A binder for this site on a bacterial alcohol dehydrogenase 2 has a mixed surface to cover. Greasy side chains on the target's helices lie beside charged and polar groups, so burying the former risks stripping water from the latter. All structures and binding outcomes here came from computation, and none was measured.

Target sequence: MAFNNASLGYVHAIAHQYGGYYNLPHGVCNAILLPAVQEFNAKVAAKQLKDCAKFMGVDVSGMSDDEGAAACIAAIRKLSADVNIPKGFTELGAKEEDFDILATNALKDACGATNPIQATHDEIKAILAKVM

Starting binder, a 67-residue miniprotein: FNFDFDDLSPETLRKLRELFKPYKENGDDDDADELVKKVKDILRDDGFKVSDDEAALAAAILFLMLA

This is the structural model for those sequences.
């Protein structure tokens, strides 16, 4: 049964591909992808990331939207480390030779339609490289 | 951190959207620890046991991923 939330974006679309291709837990895949995908999204969604930083308890007063977005991503990376999320997919068996098919299939996933900015195949592969 | 967000029930997703809505509209709440506790409770009611730190990470993921 497909997850039915409209705003899952590329975090979920790419996580589906890692989970299916390498038989990896979906929650772990989402957590690994979150900061890298949100760095990409920050180009157009910095305000939303700043709002998430506030939600996480970061004092964002006096920050620009870009500063708040960076604070959000840093907070996410710290939480991920604190709960022992793997730093990347290499240790989980992912290989660069698979990037073409992972990116192609991620772009076919309906969840990506709700990502705040649409990515090219090359931009998806750049995200995959960042989460190795 | 080993639960699958795809396994969250529709009722749990509805509760989370209602919880996040005021923060997405204004982005202003000084009670982050209380919000994490509410996310933890909602997840526990759906059968997901998480620590406080795991709940904080799940809350960030869900906040950014849910409309």
């Amino acid at each position: 049964m497909a997850f039915n939330n409209a705003s899952l974006g590329y975090v979920h679309a790419i996580a589906h591909q890692y989970g299916g291709y390498y038989n990896l837990p979906h929650g772990v895949c989402n957590a690994i992808l979150l900061p890298a995908v949100q760095e990409f999204n920050a180009k157009v969604a910095a305000k939303q990331l700043k709002d998430c930083a506030k939600f996480m308890g970061v004092d964002v007063s006096g920050m620009s939207d870009d500063e708040g977005a960076a604070a959000c991503i840093a907070a996410i990376r710290k939480l991920s480390a604190d709960v022992n999320i793997p730093k990347g997919f290499t240790e989980l068996g992912a290989k660069e030779e698979d990037f073409d098919i992972l990116a192609t299939n991620a772009l076919k996933d309906a969840c990506g339609a709700t990502n705040p900015i649409q990515a090219t195949h090359d931009e998806i592969k750049a995200i995959l490289a960042k989460v190795m | 951190f080993n639960f699958d967000f795809d396994d969250l029930s529709p009722e749990t997703l509805r509760k989370l959207r209602e919880l996040f809505k005021p923060y997405k509209e204004n982005g202003d709440d000084d009670d982050a620890d209380e919000l994490v506790k509410k996310v933890k409770d909602i997840l526990r009611d759906d059968g997901f046991k998480v620590s406080d730190d795991e709940a904080a990470l799940a809350a960030a993921i869900l906040f950014l991923m849910l409309a």

The binder's third helix lay across the target's nonpolar residues, including Leu34, Phe55, Met56 and Leu79, while its N-terminal loop reached the target's His12, His16 and His26. Each step edited the best design so far and was compared with it.

## Step 1: Positions 5 and 63

For Phe5→Ser with Phe63→Leu, the predicted binding verdict was unfavorable. In the N-terminal loop, Phe5 had rested on target Gly27 and Asn30, whereas serine only grazed the surface. On the third helix, Leu63 kept target Cys52 and Phe55 but lost Asp51, and binder Phe20 and Ala59 left Phe55. Either lost ring could have been responsible.

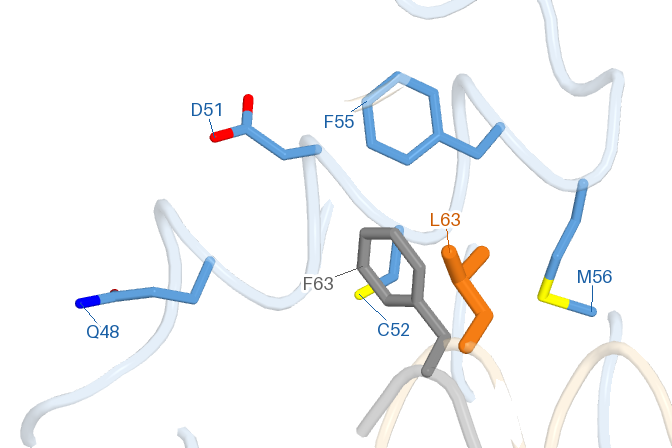
Phe63→Leu near target Asp51, Cys52 and Phe55, with the old side chain gray, the new one orange and target residues blue. In every panel, a dashed line is a polar contact in that particular model; the text goes by what most predictions agree on, which may be fewer bonds.

## Step 2: Positions 63 and 67

Introducing Phe63→Arg and Ala67→Val brought a large decline in predicted binding. The complex could no longer be modelled reliably. Terminal Ala67 had only brushed target Ser7, so the likelier cause was a charge replacing the ring against target Cys52 and Phe55.

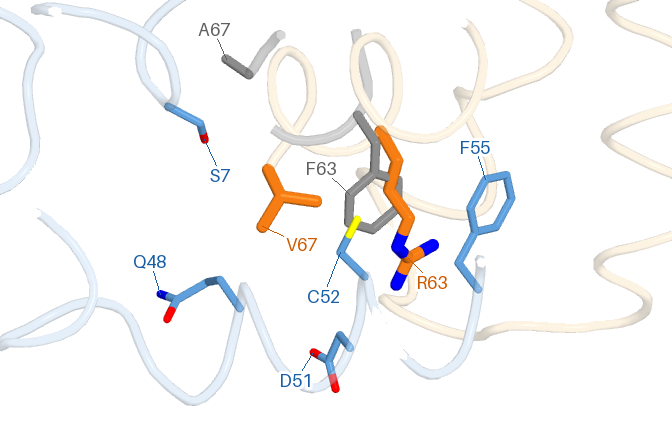
Phe63→Arg and Ala67→Val, with target Ser7, Asp51, Cys52 and Phe55.

## Step 3: Positions 57 and 67

The variant with Leu57→Phe and Ala67→Asn was a weaker predicted binder than the best design so far. Phe57 kept leucine's third-helix contacts with target Leu79 and Ile85 and added Ala31, Ser80 and Val83, while Asn67 skimmed target Asn4. However, binder Ile61 lost target Ala31 and binder Phe1 lost target Gly27, suggesting that the ring crowded its neighbors.

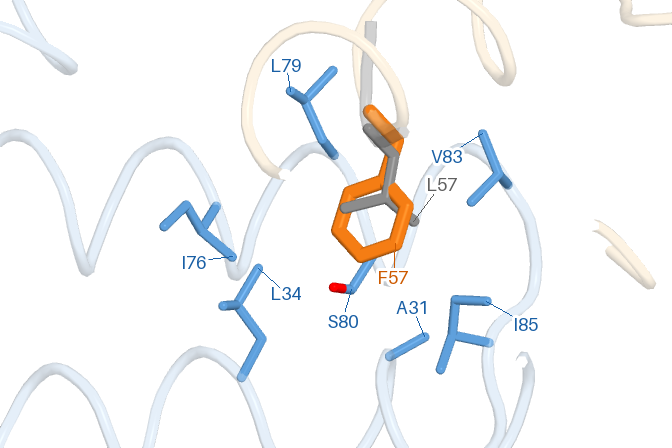
Leu57→Phe among target Ala31, Leu79, Ser80, Val83 and Ile85.

## Step 4: Position 63

Looking at Phe63→Lys alone, the computed verdict was unfavorable. Lysine kept target Phe55 but lost Asp51 and Cys52, and formed no salt bridge with the aspartate. This isolated edit suggested that a flexible, charged chain covered the patch less well than a flat ring.

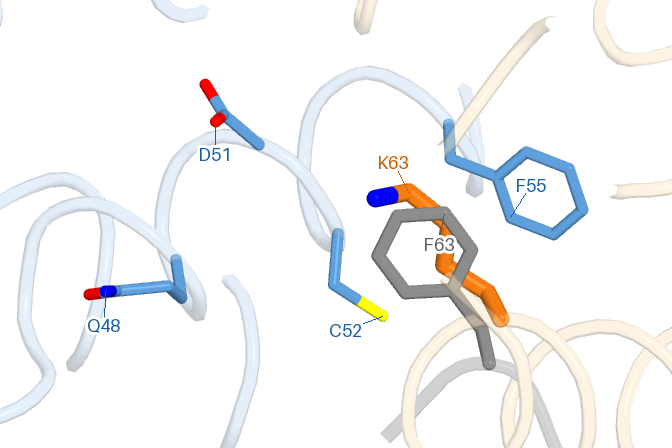
Phe63→Lys beside target Asp51, Cys52 and Phe55.

## Step 5: Positions 1 and 60

With Phe1→His and Ala60→Ile came a steep fall in predicted binding. No dependable binding arrangement emerged. Phe1 had covered target Gly27, Ala31 and Ile85, a nonpolar patch less suited to histidine. Ala60, on the third helix, had met target Met56, where isoleucine may not have had room.

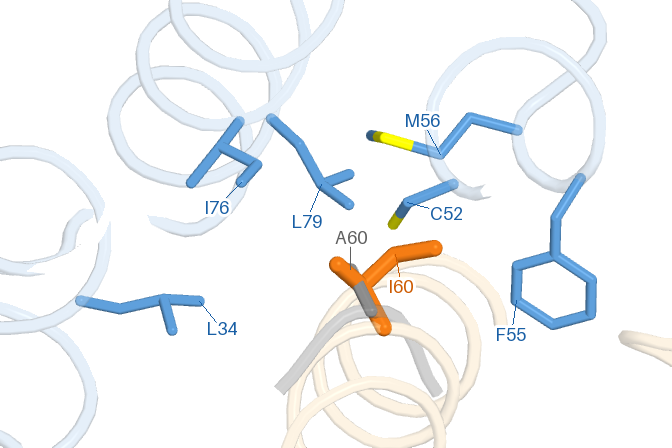
Ala60→Ile near target Leu34, Phe55, Met56 and Leu79.

## Step 6: Positions 60 and 63

Set against the best design so far, Ala60→Lys with Phe63→Leu gave a far weaker predicted binder. Again the placement was too uncertain to read contacts. Leu63 had still docked in step 1, which cast suspicion on putting a long, charged lysine against target Met56.

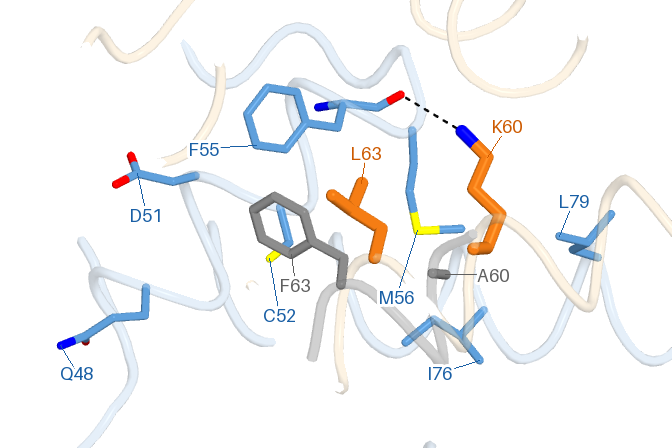
Ala60→Lys and Phe63→Leu, with target Cys52, Phe55 and Met56.

## Step 7: Position 61

On Ile61→Met, the predicted verdict was favorable. This third-helix residue kept target Ala31 and Leu34 and now reached Asn30. Binder Phe5 also gained target Leu8 and His12, and binder Asp29 met target Lys54. Isoleucine branches close to the backbone, so an unbranched chain may have settled more easily. Met61 was carried forward.

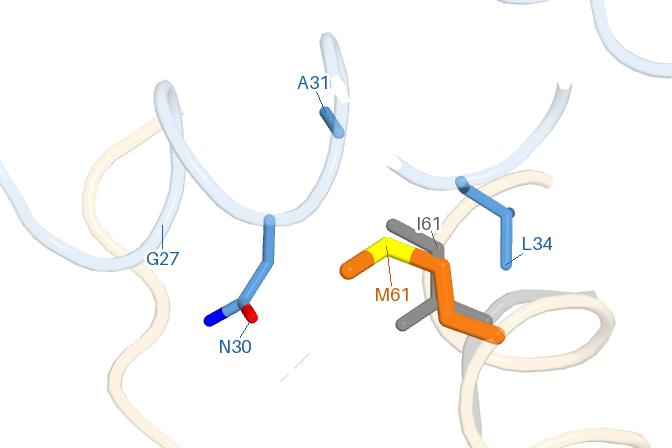
Ile61→Met against target Asn30, Ala31 and Leu34.

## Step 8: Positions 6 and 65

Making Asp6→Glu and Met65→His lowered predicted binding. Asp6, in the N-terminal loop, had hydrogen-bonded to target Asn5 and His12, whereas glutamate only brushed His16. At the third helix's end, Met65 had covered target Leu8, Val11, His12 and Leu34, but the more polar histidine kept only Leu8. Either loss could have mattered.

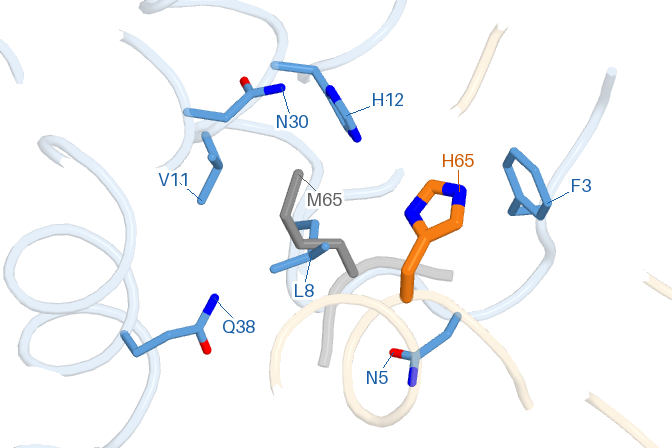
Met65→His near target Leu8, Val11 and His12.

## Step 9: Positions 63 and 64

The Phe63→Tyr and Leu64→Tyr variant was expected to bind more weakly than the best design so far. Tyr63 lost target Asp51. Tyr64, next along the helix, gained hydrogen bonds to target Asn41 and Gln48 but gave up leucine's contacts with Cys52, and binder Asp53 approached the like-charged target Asp82. The new bonds apparently did not repay the disturbed packing.

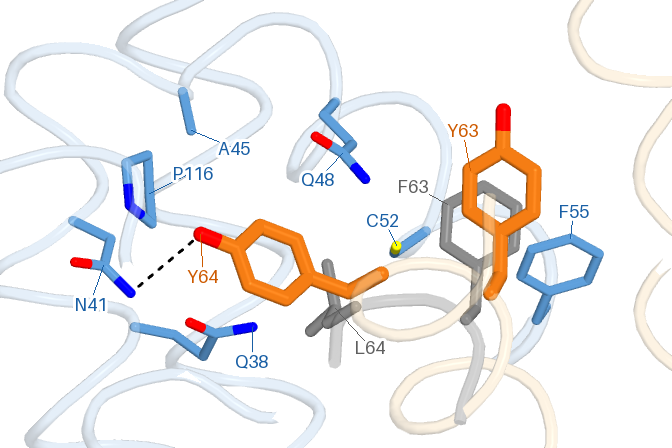
Leu64→Tyr and Phe63→Tyr, with target Asn41, Gln48, Cys52 and Phe55.

## Step 10: Position 61

For Met61→Ser, the computed verdict was neutral. Serine lost target Asn30 and Ala31 and scarcely reached Leu34, so methionine's advantage over isoleucine probably owed little to extra contact. Relief from branching would fit both results. Met61 stayed.

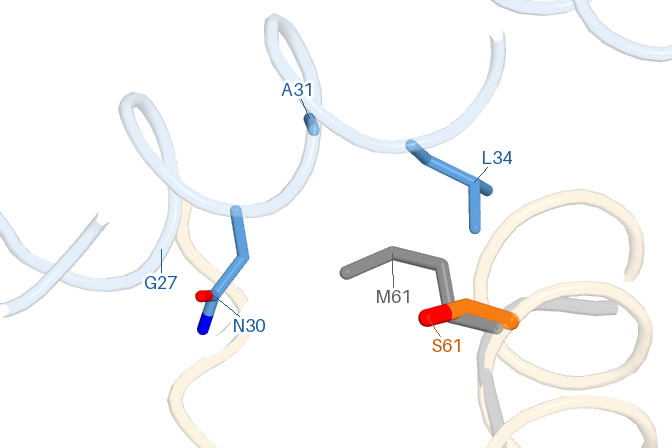
Met61→Ser beside target Asn30, Ala31 and Leu34.

## Step 11: Positions 6 and 53

Introducing Asp6→Ser and Asp53→Trp reduced predicted binding. Serine lost the hydrogen bonds to target Asn5 and His12. Trp53, on the third helix, lay against target Val83 and Ile85, but the binder shifted and its Phe1 left target Gly27, Ala31 and Ile85. Tryptophan may have displaced Phe1, or the loop may have lost its polar anchor.

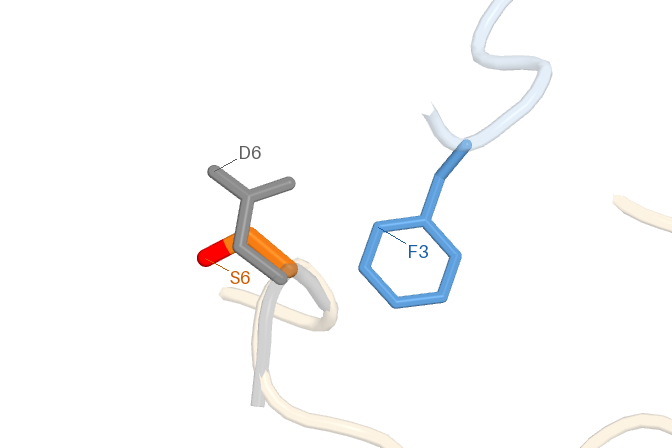
Asp6→Ser near target Phe3, with the old binder laid onto the new pose.

## Step 12: Positions 6 and 23

The variant carrying Asp6→Glu and Tyr23→Phe was a stronger predicted binder than the best design so far. The longer acid traded hydrogen bonds to target Asn5 and His12 for one to His16. On the first helix, Phe23 lost tyrosine's hydrogen bond to the backbone of target Phe55 but lay against both Lys54 and Phe55. Both edits were kept, though neither could be credited alone. Glu6 had also appeared in step 8, suggesting that His65 was the liability there.

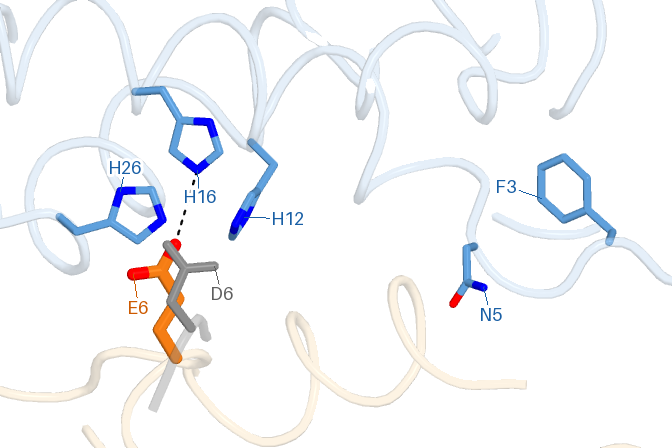
Asp6→Glu among target Asn5, His12 and His16.

## Step 13: Positions 29 and 67

Looking at Asp29→Ser with Ala67→Gln, the predicted verdict was favorable. Loop position 29 made no lasting target contact before or after, and terminal Gln67 merely brushed target Ser7 as well as Asn5. The contacts did not explain the gain. Both edits were carried forward.

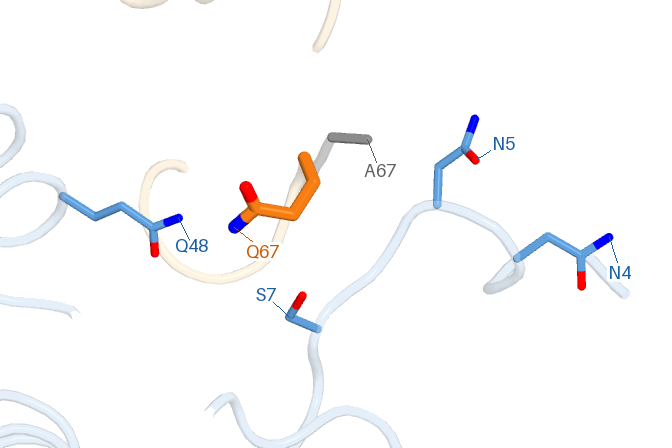
Ala67→Gln near target Asn5 and Ser7.

## Step 14: Positions 6 and 65

Glu6→Asp together with Met65→Arg brought a large drop in predicted binding. The shorter acid lost target Phe3 and the hydrogen bond to His16. Arg65 kept the backbone hydrogen bond to target Ser7 and added one to Ala6, but its packing moved from His12 to Ser7 and Leu8. A charge beside that leucine may have been costly, though the edits could not be separated.

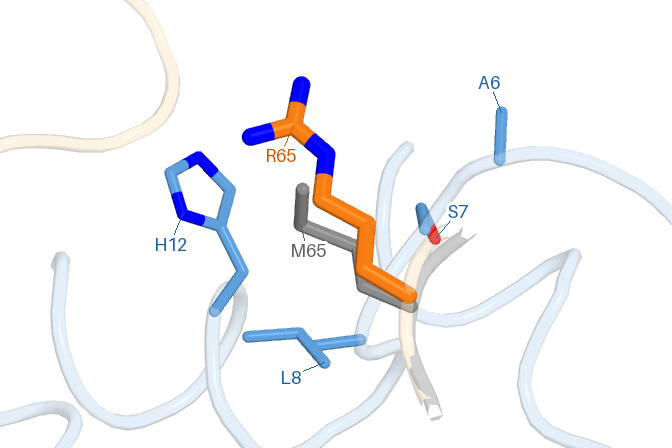
Met65→Arg with target Ala6, Ser7, Leu8 and His12.

## Step 15: Positions 4 and 66

Compared with the best design so far, Asp4→Ser with Leu66→Phe made a weaker predicted binder. Ser4 still rested on target His26, while Phe66, in the tail, lost leucine's light touch on target Ala6. Binder Met65 also lost its backbone hydrogen bond to target Ser7, perhaps because the neighboring ring moved the tail.

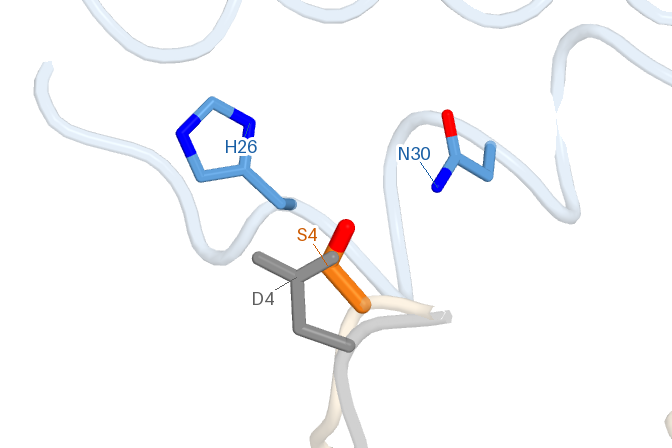
Asp4→Ser beside target His26 and Asn30.

## Step 16: Position 67

For Gln67→Met, the computed verdict was strongly unfavorable. The terminal side chain left target Asn5 and Ser7 and grazed Asp51, and the backbone bond between binder Met65 and target Ser7 disappeared. Glutamine may have helped position the tail along this polar loop, although such light contacts only partly explained so large a change.

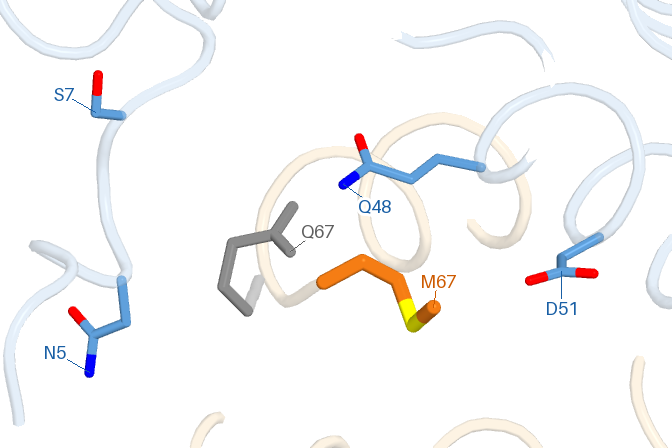
Gln67→Met with target Asn5, Ser7 and Asp51.

## Step 17: Positions 57 and 64

Introducing Leu57→Ile and Leu64→Phe sharply reduced predicted binding. Ile57 kept target Leu79 but lost Ile85. Phe64 added target Gln48 to leucine's Gln38, Leu49 and Cys52, yet binder Met65 again lost its backbone bond to target Ser7. Branching at 57 or bulk at 64 may have unseated the helix.

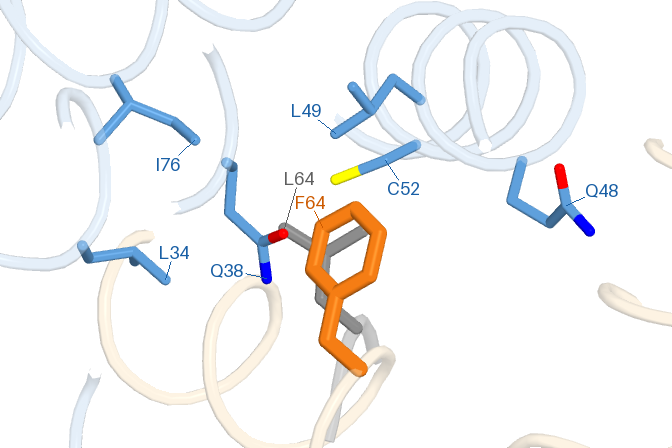
Leu64→Phe among target Gln38, Gln48, Leu49 and Cys52.

## Step 18: Positions 12 and 56

The Thr12→Ala and Ala56→Lys variant was predicted to bind about as well as the best design so far. Position 12, on the first helix, had no stable target contact either way. Lys56, on the third, touched target Leu79 as alanine had, presumably leaving its charge in water. Neither edit was kept.

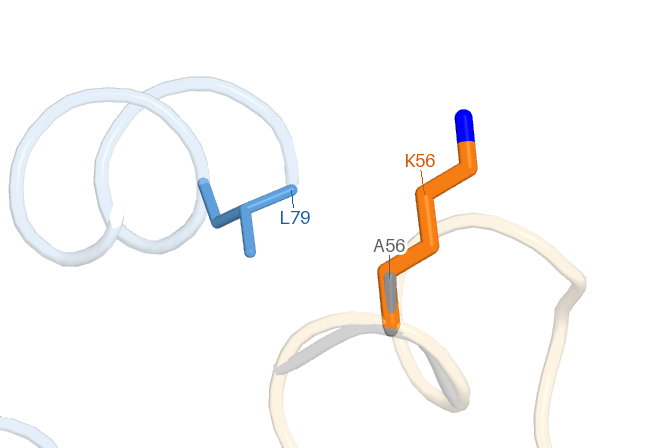
Ala56→Lys beside target Leu79.

## What the target wants

The best design overall came from step 13 and carried Asp6→Glu, Tyr23→Phe, Asp29→Ser, Ile61→Met and Ala67→Gln. It was predicted to bind far better than the start, with a confidently modelled interface.

Final binder: FNFDFEDLSPETLRKLRELFKPFKENGDSDDADELVKKVKDILRDDGFKVSDDEAALAAAMLFLMLQ

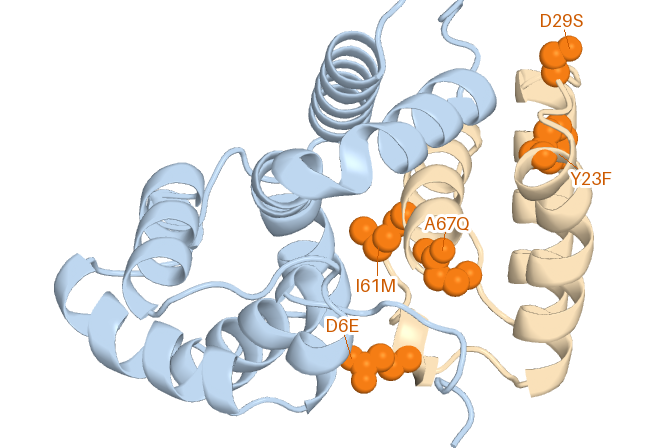
The whole final complex, with the target pale blue, the binder pale orange and side chains that differ from the start as orange spheres.

The predictions favored a closely fitted, largely nonpolar third helix on the binder: Leu57 against target Leu79 and Ile85, a small Ala60 against Met56, Phe63 over Cys52 and Phe55, and Leu64 beside Leu49. Binder position 61 took methionine or serine about equally well. Binder Phe20, Phe23 and Leu35 helped enclose target Phe55.

At the binder's ends, the predictions favored Phe1 on target Ala31 and Ile85, Phe5 near His12, and Glu6 reaching His16. They also favored Met65, with its backbone bonded to target Ser7, and a polar Gln67 nearby.

The choices to avoid, on these predictions, were positive charge at binder position 63, methionine at 67 and, less certainly because those edits came paired, bulk at 60, aromatic rings at 57 or 64, and polar replacements for Met65. Extra contacts did not reliably help when they came at the expense of existing ones.